User: The target is a DUF4327 family protein from unclassified Trichocoleus.

Target sequence: MRQQVIHPMVKMQRQVHSLVESNILKPTDSLWKIAFLYGDEWPHWKKELLEFDFTMQDPVSALLEVEAWDDED

Starting binder: SNEDKEVLRIVAEAEIVINELEKLAAAVASGEVSEDDPEWEKKHNAYMEKAISLIHKASKSPKVPKEVERLKKRLLKLLS

This is the structural model for those sequences.
Amino acid sequence: MRQQVIHPMVKMQRQVHSLVESNILKPTDSLWKIAFLYGDEWPHWKKELLEFDFTMQDPVSALLEVEAWDDED
Amino acid sequence: SNEDKEVLRIVAEAEIVINELEKLAAAVASGEVSEDDPEWEKKHNAYMEKAISLIHKASKSPKVPKEVERLKKRLLKLLS
Repeated sequence: MRQQVIHPMVKMQRQVHSLVESNILKPTDSLWKIAFLYGDEWPHWKKELLEFDFTMQDPVSALLEVEAWDDED
Repeated sequence: SNEDKEVLRIVAEAEIVINELEKLAAAVASGEVSEDDPEWEKKHNAYMEKAISLIHKASKSPKVPKEVERLKKRLLKLLS
């Protein structure tokens, strides 16, 4: 059985988890605050989020609750 | 220099965009409009994307104007 590569959004999700634990982000903040913090990387991961049916008005907590990025649409 | 003039244009545009975001936020705070309003959300998303892009572009300049830090703080306040 072959091992899967970790989805790029899993790494992003872990980084966001760390920012929440550090009180830099609140779970109630919008995804726009992540865009503000991330600068250069933002257009890439915004595209991934939109394909996953997020809007930028969604809360950080919604991002953190995703359990599988590559199993379903 | 041309780079200095370009950064000043970016900063001027960013200020205009952030002013518009502050007006959109004030309209929600006063009860004039709901943040669930589709037209409000469309404008807010467009201006927010532009503001972040302009601030980032200005921050990449070799000599970043102090105005950029002030604009970042205003934008961060809108996101808090």

Expert: All structures and binding effects discussed here are predicted by computation, not measured.

User: What does E49K+L76Y do to the binder?

Expert: It is predicted to bind much worse. Originally, binder E49 pairs with target K46, and binder L76 lies against target F36. The variant has no reliable pose, but lysine may repel K46, and tyrosine may crowd F36.

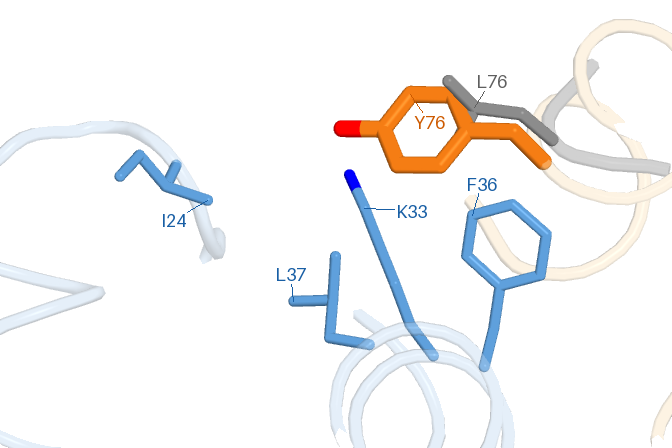
L76Y, overlaid on the earlier pose near target K33 and F36, with the old side chain gray, the new orange and target residues blue. Throughout, dashed lines are the polar contacts of just the one model drawn; the text follows the consensus of the predictions, so the two can differ.

User: And E41L+L79I?

Expert: Predicted binding is essentially unchanged, so the start remains the running best. Position 41 still meets target Q57, and 79 still contacts target W32, K33 and F36. Binder E49 adds packing against K46, while binder H44 and N45 lose hydrogen bonds to Q57 and W32, respectively.

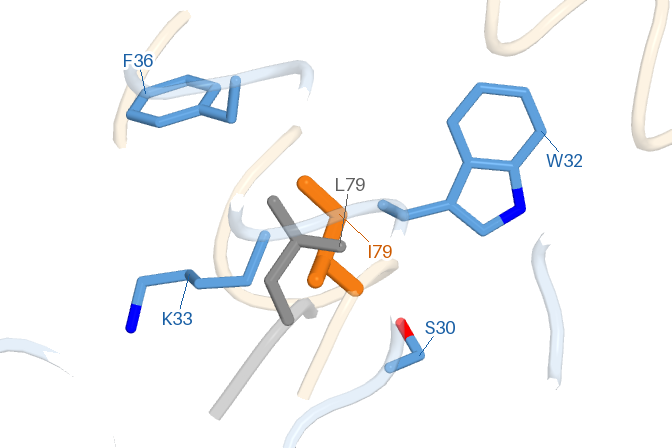
L79I beside target W32, K33 and F36.

User: What about H44F+N45F, in helix 2?

Expert: Predicted binding is sharply reduced. Both original residues hydrogen-bond to target Q57, and N45 also to target W32. No dependable pose emerges, but phenylalanine side chains cannot make those bonds.

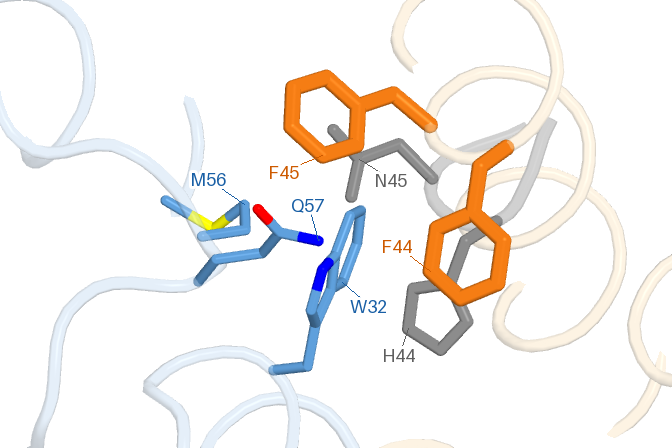
H44F+N45F near target W32, M56 and Q57.

User: How does H44A+E49I fare?

Expert: This variant is predicted to bind far worse, and its placement is uncertain. Alanine cannot keep the hydrogen bond to target Q57, nor isoleucine the salt bridge to target K46; either loss could matter.

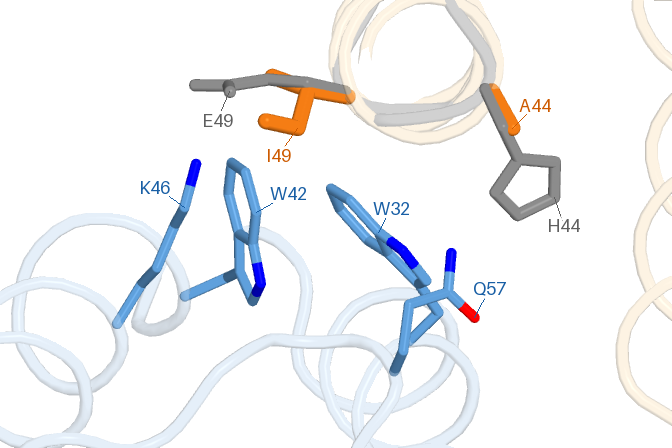
H44A+E49I, overlaid on the earlier pose near target W32, K46 and Q57.

User: What happens with I52L+H56F?

Expert: Predicted binding is improved, making this the running best. L52 keeps isoleucine's contacts with target W32, A35 and F36 and adds W42. H56 lay against target G39 and hydrogen-bonded to D40; F56 instead meets F36, G39 and W42. Nonpolar packing seems to suit this aromatic patch, though neither substitution can be credited alone.

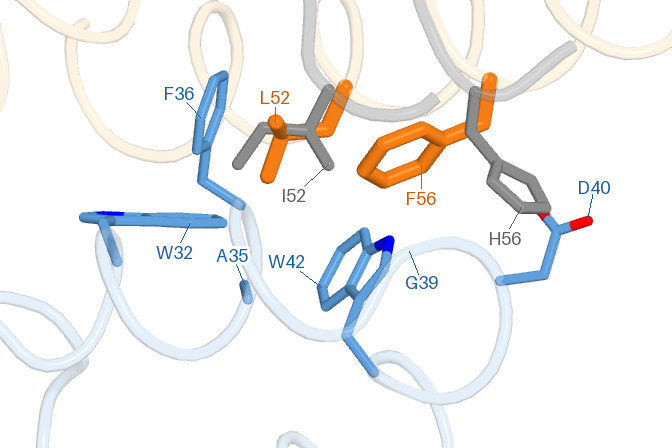
I52L+H56F among target W32, A35, F36, G39, D40 and W42.

User: And N45R+L79G on that design?

Expert: Predicted binding is greatly reduced, with no trustworthy pose. Arginine may be too long for N45's hydrogen bonds to target W32 and Q57. Glycine removes the side chain covering target W32, K33 and F36, and may loosen helix 3.

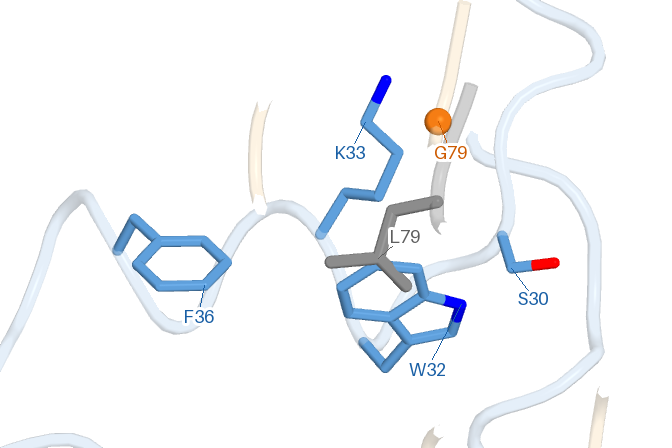
L79G near target W32, K33 and F36.

User: What about E41A+L79A?

Expert: It is predicted to bind much worse. A41 only grazes target Q57. A79 gains backbone hydrogen bonding with target S30, but both it and binder F56 lose target F36. The new bonding apparently cannot replace the lost packing.

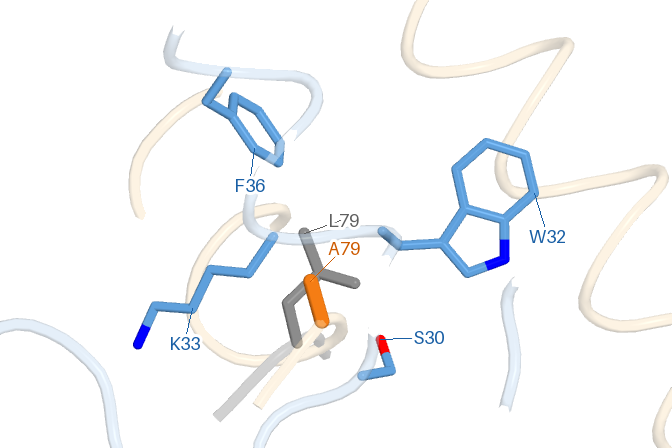
L79A beside target S30, W32, K33 and F36.

User: How does E41I+E49D compare?

Expert: It is predicted to bind better and becomes the running best. I41 has little contact with target Q57, while the shorter D49 keeps the K46 salt bridge but leaves target W32 and W42. Binder F56 gains target A35, and L76 gains K33; binder H44 loses its Q57 hydrogen bond, and K72 and L79 lose packing on F36. These mixed shifts do not clearly explain the gain.

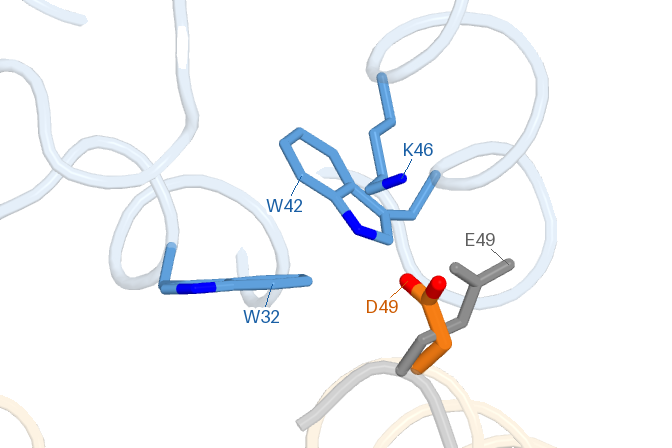
E49D near target W32, W42 and K46.

User: What does K43R+L79I do from there?

Expert: Predicted binding is strongly reduced. Neither residue at 43 contacts the target steadily. I79 adds target F36 to leucine's W32 and K33, while binder F56 loses target A35. Such small shifts hardly account for the drop.

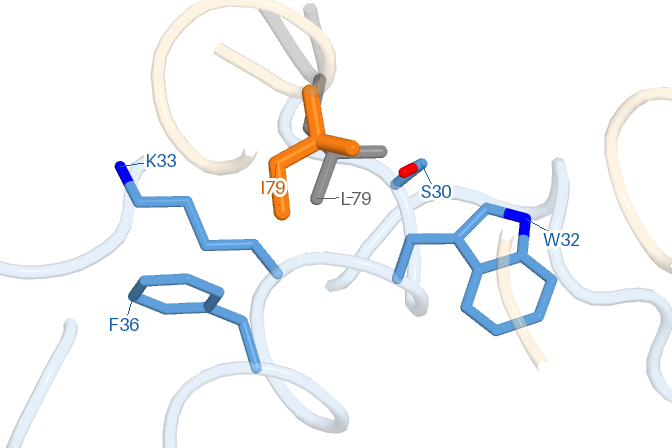
L79I next to target W32, K33 and F36.

User: And F56A+S80E?

Expert: This one is predicted to bind worse. A56 touches only target D40, giving up A35, F36 and G39, although binder L79 regains F36. Position 80 has no stable contact either way, so the missing ring is the likelier cause.

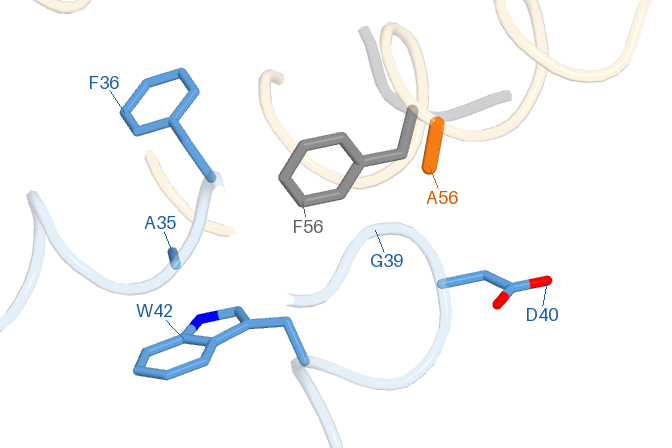
F56A near target A35, F36, G39 and D40.

User: What about A27E+M48N?

Expert: Predicted binding is greatly reduced. Position 27, in helix 1, stays off the target. N48 still touches target W32, but a small amide probably covers that ring less well than methionine. Binder F56 and K60 also lose packing against target A35 and D40, respectively.

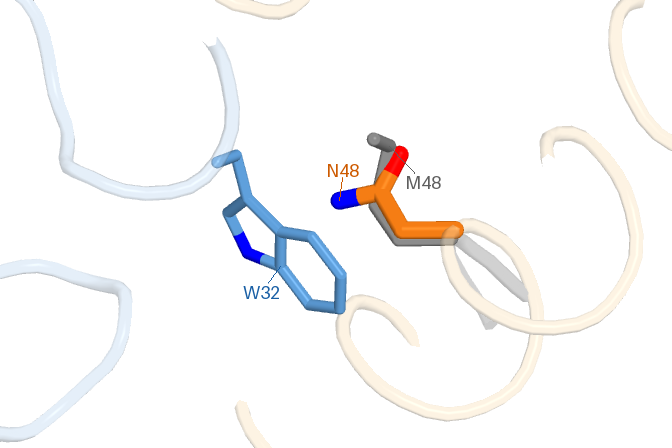
M48N against target W32.

User: How does K72M+L79I, in helix 3, turn out?

Expert: It is predicted to bind far worse. M72 rests on target F36, which lysine only brushed, and I79 reaches it too, while binder F56 loses target A35. More contact with F36 evidently does not ensure a gain.

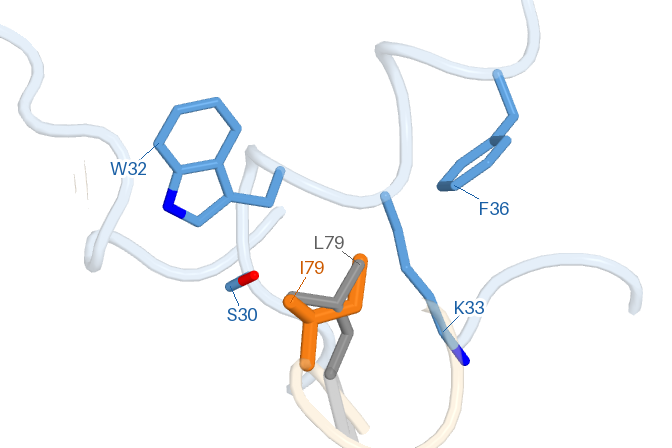
L79I alongside target W32, K33 and F36.

User: And E32K+M48N?

Expert: Predicted binding is sharply reduced. Binder loop position 32 makes no lasting contact before or after, N48 stays on target W32, and binder S80 gains a hydrogen bond to target K33. Both M48N variants suffer, suggesting that methionine matters, though neither isolates it.

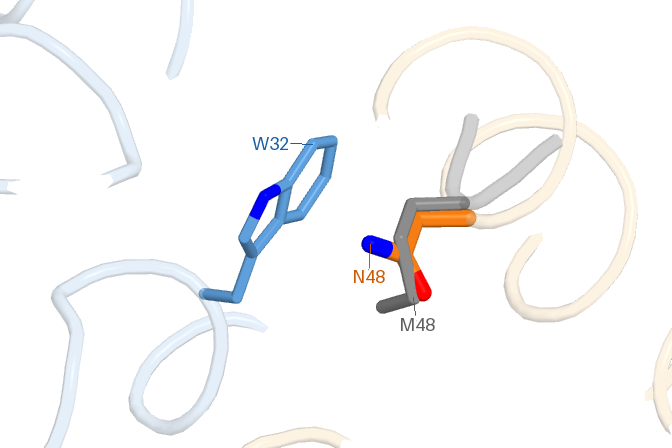
M48N beside target W32.

User: What happens with D49E+L79I?

Expert: The variant is predicted to bind much worse. E49 retains the salt bridge to target K46, binder I79 and K72 pick up target F36, and binder F56 again loses A35. Branched isoleucine may shift the binder's seating, but the neutral result of E41L+L79I suggests any cost depends on context.

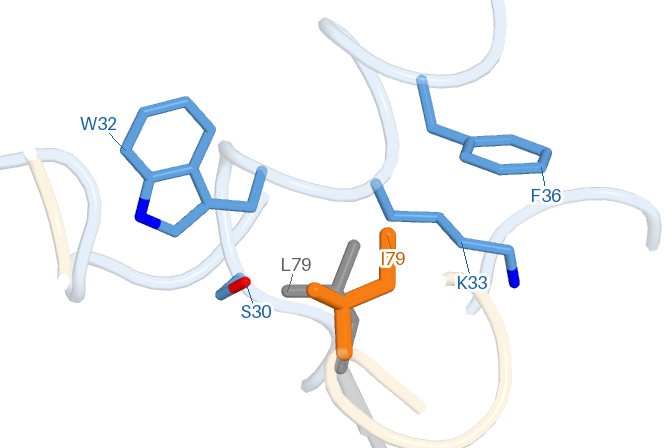
L79I with target S30, W32, K33 and F36.

User: What about F56H+S80Q?

Expert: Predicted binding is strongly reduced. H56 hydrogen-bonds to the backbone of target G39 but leaves A35 and F36. Binder L79 regains F36, and Q80, like serine, holds no steady contact. The polar ring seems a poorer match for this patch.

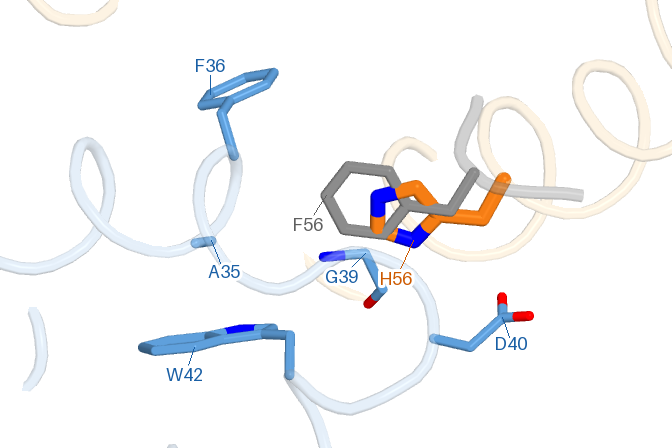
F56H near target A35, F36 and G39.

User: And H44N+F56Y?

Expert: It is predicted to bind far worse. Position 44, already marginal, now only skims target W32. Y56 trades target A35 and F36 for D40, while binder K60 loses its D40 salt bridge and K72 gains F36. The added hydroxyl may draw the ring toward D40, displacing K60.

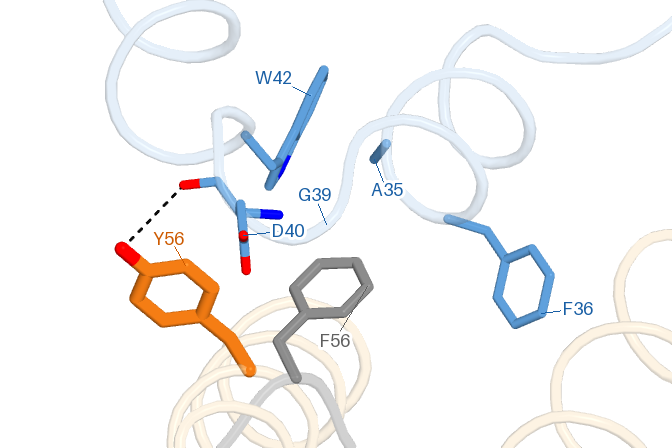
F56Y near target A35, F36, G39 and D40.

User: Which design is best overall?

Expert: The one carrying E41I+E49D+I52L+H56F. It has a confidently modelled interface and is predicted to bind far better than the start.

Final binder: SNEDKEVLRIVAEAEIVINELEKLAAAVASGEVSEDDPEWIKKHNAYMDKALSLIFKASKSPKVPKEVERLKKRLLKLLS

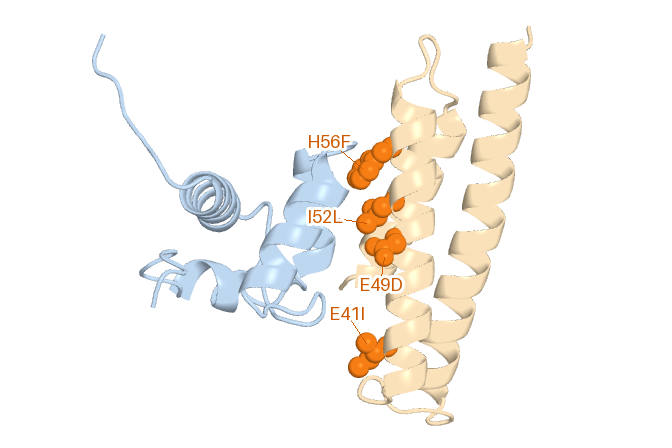
The final complex, with the target pale blue, the binder pale orange and side chains differing from the start as orange spheres.

User: What does this target want from a binder?

Expert: The predictions favor nonpolar side chains over target W32, A35 and F36. Binder M48, L52 and F56 supply them from helix 2, while L75, L76 and L79 in helix 3 cover F36, K33 and W32 between them. Polar partners surround this core: binder N45 hydrogen-bonds to target W32 and Q57, D49 pairs with target K46, and K60 with target D40.

The predictions disfavor alanine, histidine or tyrosine at 56, asparagine at 48, bulky residues at 45, loss of the negative charge at 49, and tiny residues or, in the final design, isoleucine at 79. Since every variant pairs two substitutions, these preferences remain inferences.